Student: What is the target, and where is its site?

Tutor: It is a DUF4258 domain-containing protein from Fusobacterium, possibly just one domain. The site spans strands, helices and loops, including the start of the chain.

Student: The target sequence is MYVGDEHPELKINWAATNNKRGSHALERLTERNISKLDVEYYVENGKVLKQSGRNYAFVTEKGMAVLSDDGVLITSYSSEYYDETMKEAVRRLFGK

The starting design, a 74-residue minibinder, is MEKYKLTREEFRELLRLFDDLFEEYPNVMVFVDEQGTLFVIPLPDPDAITEEEFREAYRRFEEVYEAFLARISQ

Backbone model:
Amino acid sequence: MYVGDEHPELKINWAATNNKRGSHALERLTERNISKLDVEYYVENGKVLKQSGRNYAFVTEKGMAVLSDDGVLITSYSSEYYDETMKEAVRRLFGK
Amino acid sequence: MEKYKLTREEFRELLRLFDDLFEEYPNVMVFVDEQGTLFVIPLPDPDAITEEEFREAYRRFEEVYEAFLARISQ
Repeated sequence: MYVGDEHPELKINWAATNNKRGSHALERLTERNISKLDVEYYVENGKVLKQSGRNYAFVTEKGMAVLSDDGVLITSYSSEYYDETMKEAVRRLFGK
Repeated sequence: MEKYKLTREEFRELLRLFDDLFEEYPNVMVFVDEQGTLFVIPLPDPDAITEEEFREAYRRFEEVYEAFLARISQ
């Protein structure tokens, strides 16, 4: 898979995420019924795609998360939010 | 089809070529698979990008990628 081997090794920084002014990322997790453990799973197990700016997406079959290159959570979605285009992309990413 | 892998410098150049498109279409993600095929995927937020905007974004990312591959294969 070639999102590129040239992404930083990222870990989520929950303190930075909580302190980000103007961010609603944690509020959105609650609204979407996504736990911090779910997000950590996506980041640890996800295939990495390039996102806008300095962001990277971590995509699994169970859900996905977008982080900035300094580990701030931008957004996350469980797989129930995946449309047909996303499902096809996930199938390609995981060889199905 | 043979596996294709861009060099680190080629990949960095490709990402720079995509910068303006990501500013126009910030609600997509991009990957290239092991066969060298580009995929453009919308974020799974139905309000992030319309279907028409998404189709145009895909076309524009593919156009840049195909031109890049043609240039580096010369």

What kind of evidence do we have?

Tutor: Every structure and outcome is computed, and none is confirmed by experiment. Each step is compared with the baseline, the best design so far.

Student: What does Pro42Ala/Pro44Ala do to the binder?

Tutor: Computed binding goes down sharply. Pro42 rests on target Thr85, and loop residue Pro44 on target Met64, Tyr77, Tyr81 and Tyr82. The variant has no reliable placement, perhaps because alanine lacks proline's rigidity and ring surface.

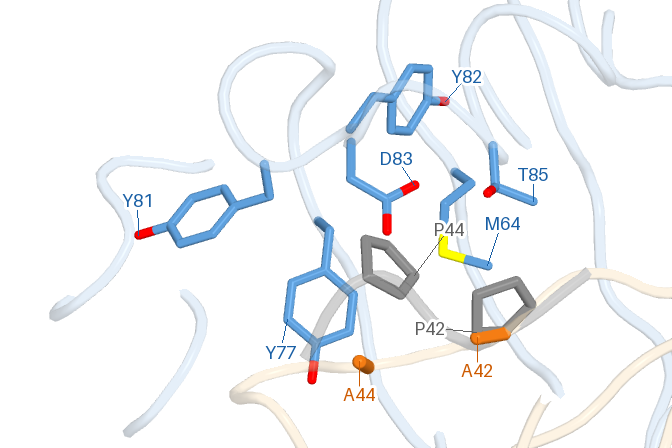
Pro42Ala/Pro44Ala, overlaid on the earlier pose near target Tyr77 and Thr85, with old side chains gray, new ones orange and target residues blue. The close-ups each come from a single predicted structure, whose polar contacts are dashed; the text goes by what most predictions agree on, which may be fewer bonds.

Student: And Phe22Gln/Pro44Ala?

Tutor: It scores far below the baseline, again without a trustworthy pose. Phe22, on the binder's first helix, covers target Lys50, Gln51 and Ser52. Losing either ring could be responsible.

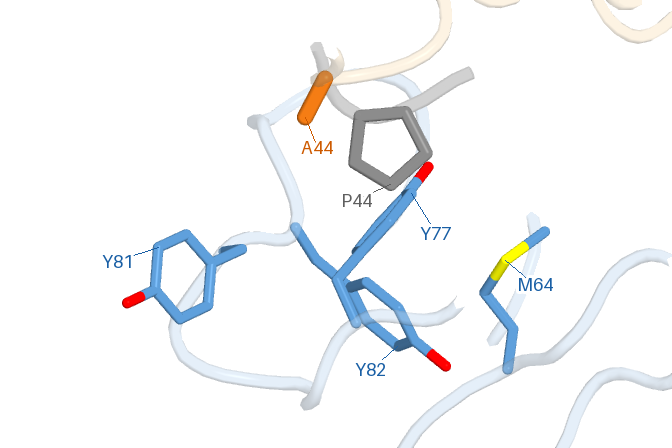
Pro44Ala near target Met64, Tyr77, Tyr81 and Tyr82.

Student: How about Phe11Met/Leu43Tyr?

Tutor: Predicted binding is greatly reduced. Position 11, in the first helix, trades target Val3, Gly4 and Glu6 for Met1. The loop tyrosine settles against target Gln51, Val66 and Thr75, but binder Arg8 loses its salt bridge to target Glu6.

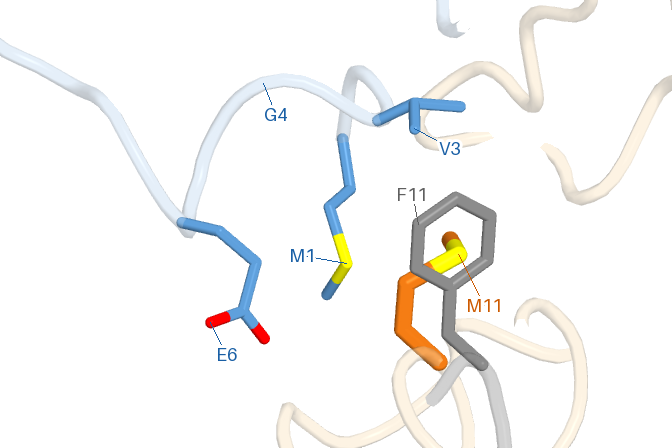
Phe11Met near target Met1, Val3 and Glu6.

Student: What about Glu34Trp/Phe39Gln?

Tutor: It is predicted to bind much more weakly. Loop residue Glu34 only grazes the target, and tryptophan finds no lasting contact. On the second strand, Phe39 lies against target Arg92, which glutamine hardly reaches. An aromatic face may suit that arginine better.

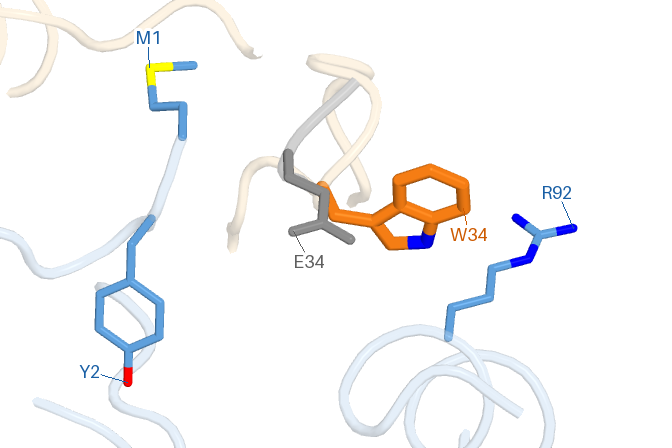
Glu34Trp near target Met1, Tyr2 and Arg92.

Student: And Met29Phe/Val30Gln, on the first strand?

Tutor: Computed binding drops steeply, leaving the pose uncertain. Met29 nestles among target Leu49, Ala57, Val59, Met64 and Met86, while Val30 pairs its backbone with target Lys50. A rigid ring may fit poorly, or glutamine may weaken the strand.

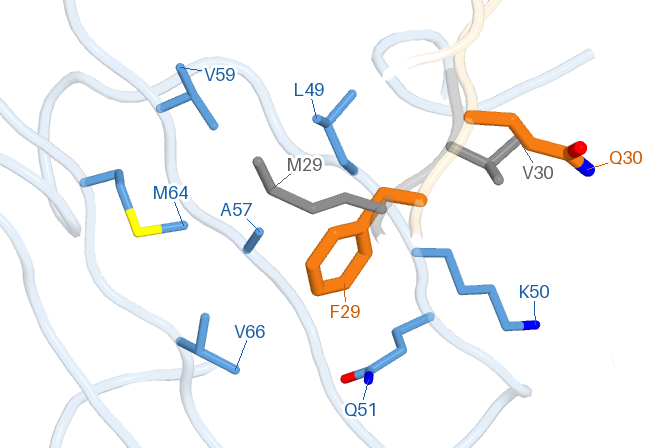
Met29Phe/Val30Gln near target Leu49, Lys50 and Val59.

Student: What happens with Val30Ile/Phe31Met?

Tutor: Predicted binding is improved, and both edits enter the baseline. Ile30 keeps the backbone bond to target Lys50 and now leans on that residue too. Met31 retains target Leu49 and Leu93, exchanging Met1 for Tyr2. Both remain hydrophobic and may fit more snugly, though neither is tested alone.

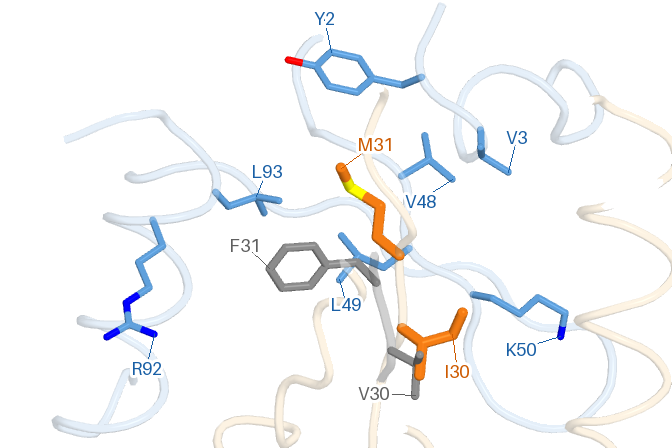
Val30Ile/Phe31Met near target Leu49, Lys50 and Leu93.

Student: And Met29Ile/Val32Ile?

Tutor: The pair scores well below the baseline. Ile32 gains a backbone bond to target Met1, but Ile29 keeps only target Leu49 and Ala57. Its shorter, branched side chain seems to lack methionine's reach.

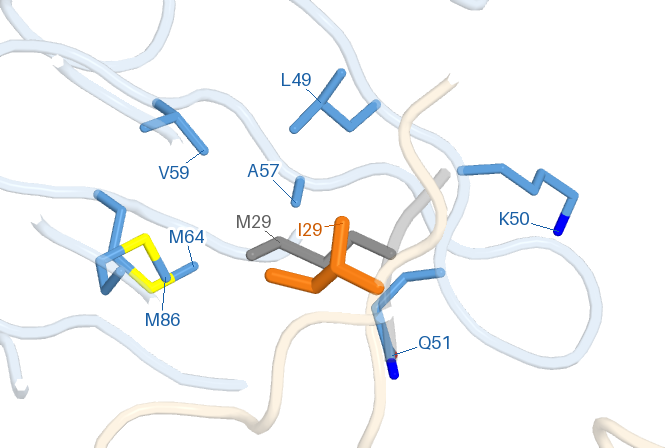
Met29Ile near target Leu49, Ala57, Val59 and Met64.

Student: How does Val32Ile/Pro44Lys fare?

Tutor: Computed binding goes down. Ile32 merely brushes the target. Lys44 makes a backbone hydrogen bond to target Tyr77 and meets Tyr81, but gives up Met64 and Tyr82, where proline's compact ring may sit better.

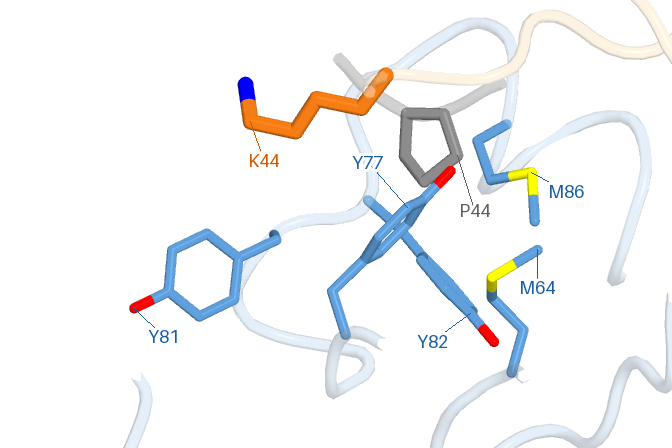
Pro44Lys near target Met64, Tyr77 and Tyr82.

Student: What about Pro42Ser/Phe54Ser?

Tutor: Predicted binding falls a long way. Pro42 and Phe54, the latter on the second helix, both press on target Thr85. Neither serine does, suggesting that this spot favors nonpolar cover.

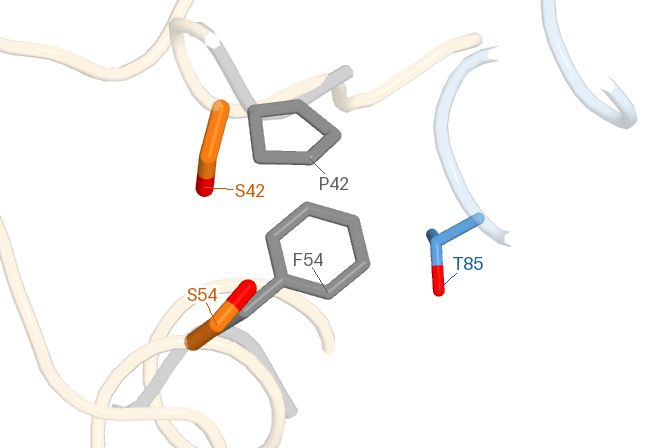
Pro42Ser/Phe54Ser near target Thr85.

Student: And Phe11Leu/Leu43Ile/Glu51Lys?

Tutor: Predicted binding is essentially unchanged, so the baseline stays. Leu11 adds target Met1, Tyr2 and Glu6 to Val3, while binder positions 43 and 51 remain peripheral. More contact does not necessarily help.

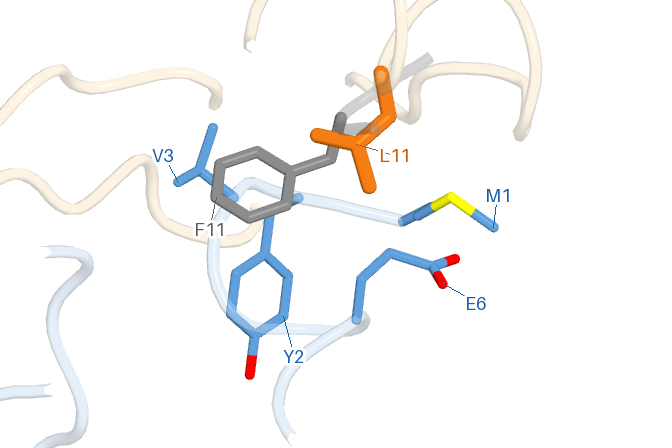
Phe11Leu near target Met1, Tyr2, Val3 and Glu6.

Student: What does Glu34Gly/Pro46Glu/Glu53Gln do?

Tutor: Computed binding goes up, and all three are carried forward. Pro46 has no stable contact, whereas Glu46 forms salt bridges from its loop to target Arg28 and Arg32. Gly34 largely lets go of target Tyr2, and position 53 stays clear of the target. Charge pairing is a plausible cause, but it is not isolated.

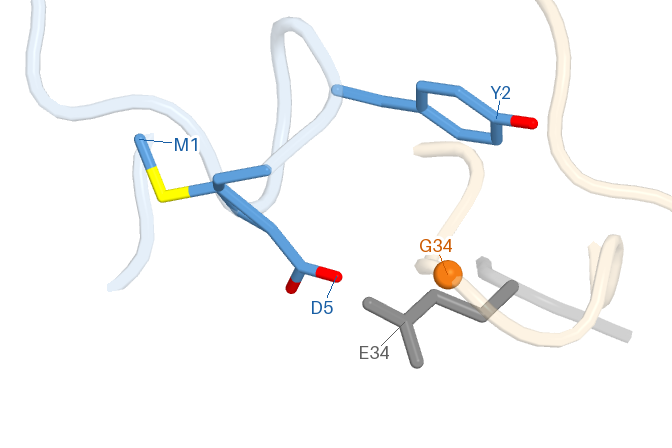
Glu34Gly near target Met1, Tyr2 and Asp5.

Student: How does Met29Ile/Val32Ile do on this baseline?

Tutor: It is predicted to bind far more weakly. Ile32 now meets target Val3, but Ile29 again loses target Val59 and Met64, consistent with a pocket that needs length.

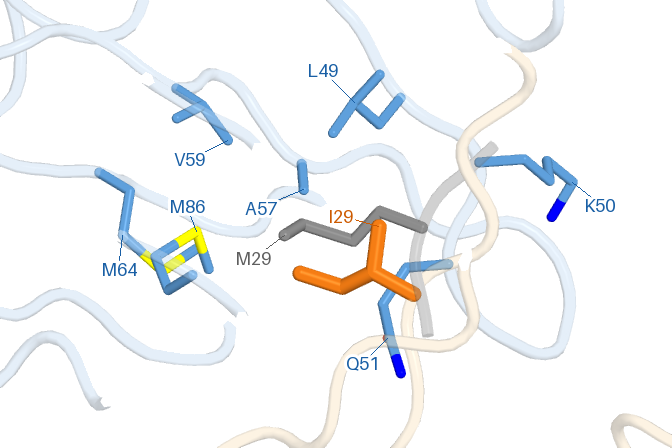
Met29Ile near target Leu49, Val59 and Met64.

Student: And Val32Ile/Pro44His?

Tutor: Predicted binding is heavily reduced. Ile32 rests on target Tyr2. His44, like lysine, bonds through its backbone to target Tyr77 and meets Tyr81, but loses Tyr82, along with Met86. Binder Met29 also slips off target Ala57 and Val59. The edits' separate costs are unknown.

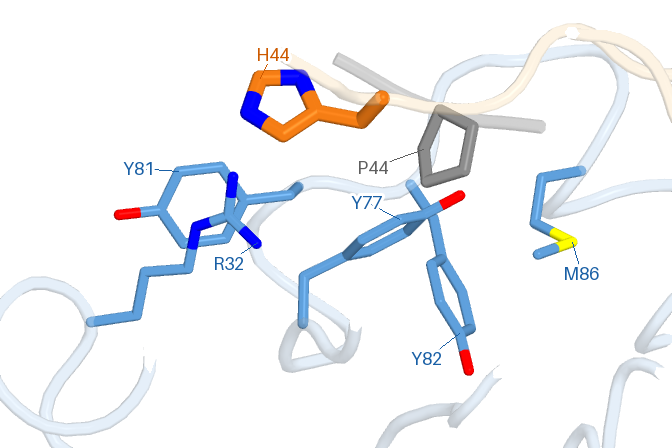
Pro44His near target Tyr77, Tyr81, Tyr82 and Met86.

Student: What about Ile30Asp/Phe39Val?

Tutor: Computed binding goes down a lot. Asp30 preserves the backbone bond to target Lys50 but forms no salt bridge with it, and aspartate generally suits strands poorly. Val39 appears too short to cover target Arg92 and Leu93.

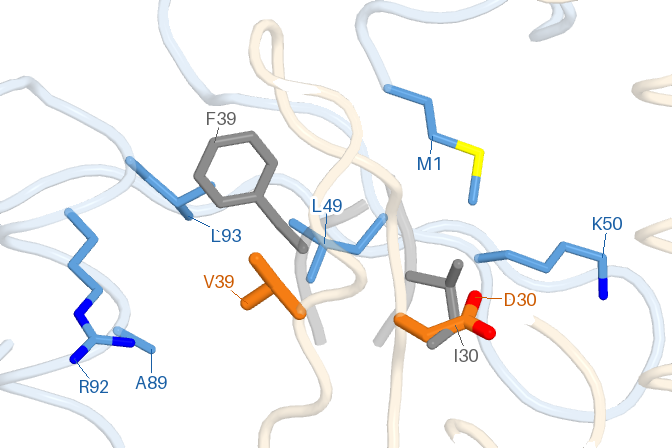
Ile30Asp/Phe39Val near target Lys50, Arg92 and Leu93.

Student: And Phe11His/Leu21Val?

Tutor: This scores above the baseline and replaces it. Where Phe11 lies on target Val3, His11 hydrogen-bonds to target Glu6 and the backbone of Tyr2. Binder Leu15 and Phe18 take over Val3. Position 21 has no consistent target contact, so histidine's polar ring is the likelier contributor, although the edits come together.

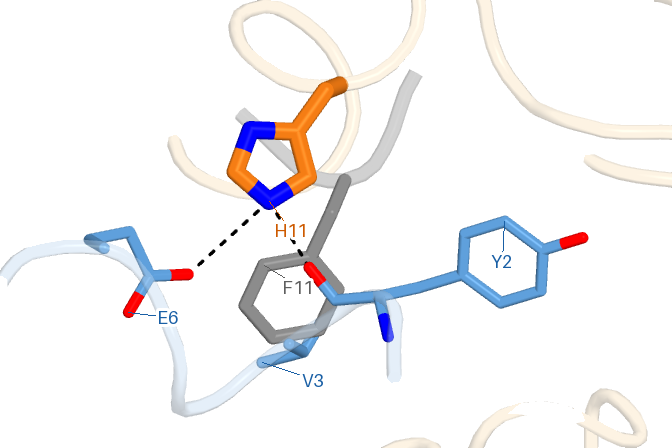
Phe11His near target Tyr2, Val3 and Glu6.

Student: What happens with His11Met/Phe39Met?

Tutor: Predicted binding is reduced. Met11 touches target Met1, Tyr2 and Val3 but cannot replace histidine's hydrogen bonds, which may explain the decline. Met39 keeps target Arg92 and Leu93 and adds Ala89.

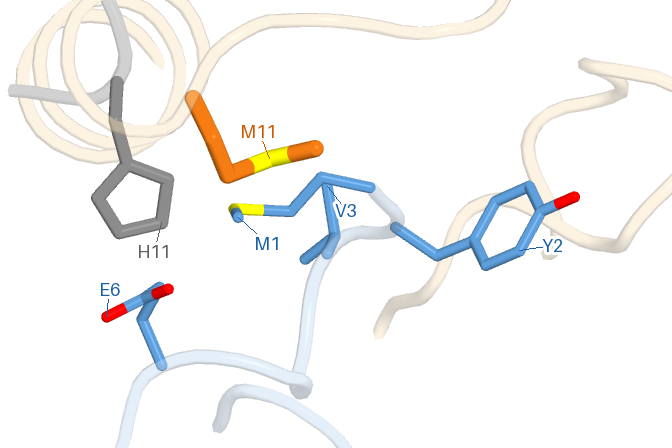
His11Met near target Met1, Tyr2, Val3 and Glu6.

Student: How about Leu14Phe/Pro26Lys?

Tutor: It scores below the baseline. In its loop, Lys26 keeps the backbone bond to target Gln51 and adds contact with Ser52. Phe14, in the first helix, reaches target Val3, but binder Leu15, Phe18 and Ile30 all lose it, perhaps crowded out.

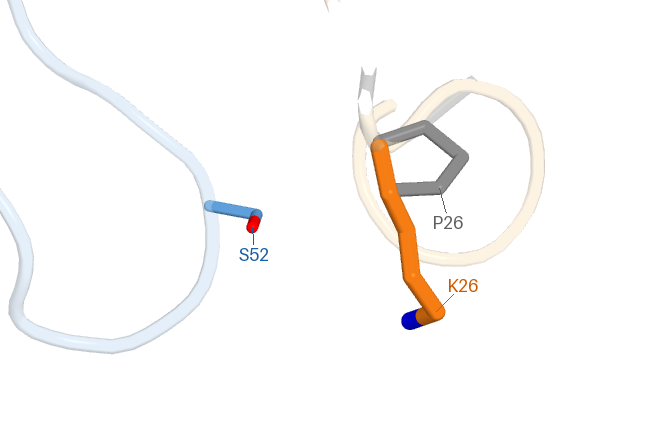
Pro26Lys near target Ser52.

Student: And Ile30Phe/Phe39Met?

Tutor: Computed binding falls sharply. Both positions keep their partners, and Phe30 adds packing on target Lys50, so the local contacts don't explain it. Binder His11 loses its bond to target Glu6, possibly because the bulkier ring shifts the helix.

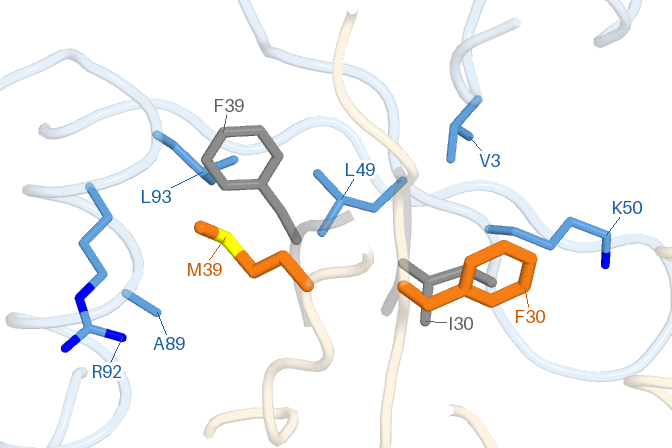
Ile30Phe/Phe39Met near target Val3, Lys50, Arg92 and Leu93.

Student: Which design is best overall?

Tutor: The one carrying Phe11His/Leu21Val/Val30Ile/Phe31Met/Glu34Gly/Pro46Glu/Glu53Gln. It is predicted to bind far more tightly than the start, with a confidently modelled interface.

Its sequence is MEKYKLTREEHRELLRLFDDVFEEYPNVMIMVDGQGTLFVIPLPDEDAITEEQFREAYRRFEEVYEAFLARISQ

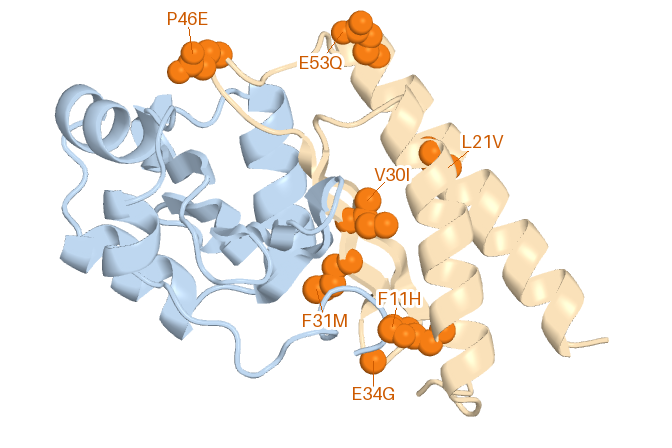
The final complex, with the target pale blue, the binder pale orange and side chains that differ from the start as orange spheres.

Student: So what does this target want from a binder?

Tutor: The predictions favor a hydrophobic strand paired with the target's backbone at Lys50, Tyr2 and Val3. It carries long, flexible Met29 for the pocket around target Val59 and Met64, medium-sized Ile30, and Met31 against target Leu49 and Leu93.

Around it, they favor rings: binder Phe22 over target Lys50 to Ser52, Phe39 on target Arg92, Pro42 and Phe54 on target Thr85, and Pro44 among the target's tyrosines. At the edges they favor polar partners, with binder His11 for target Glu6 and the Tyr2 backbone, and acidic Glu46 for target Arg28 and Arg32.

Since edits always come in groups, the cautions are inferences. The predictions argue against replacing those rings, putting branched or aromatic residues at binder position 29, polar or bulky ones at 30, or isoleucine at 32, and against adding contacts at the expense of well-matched ones.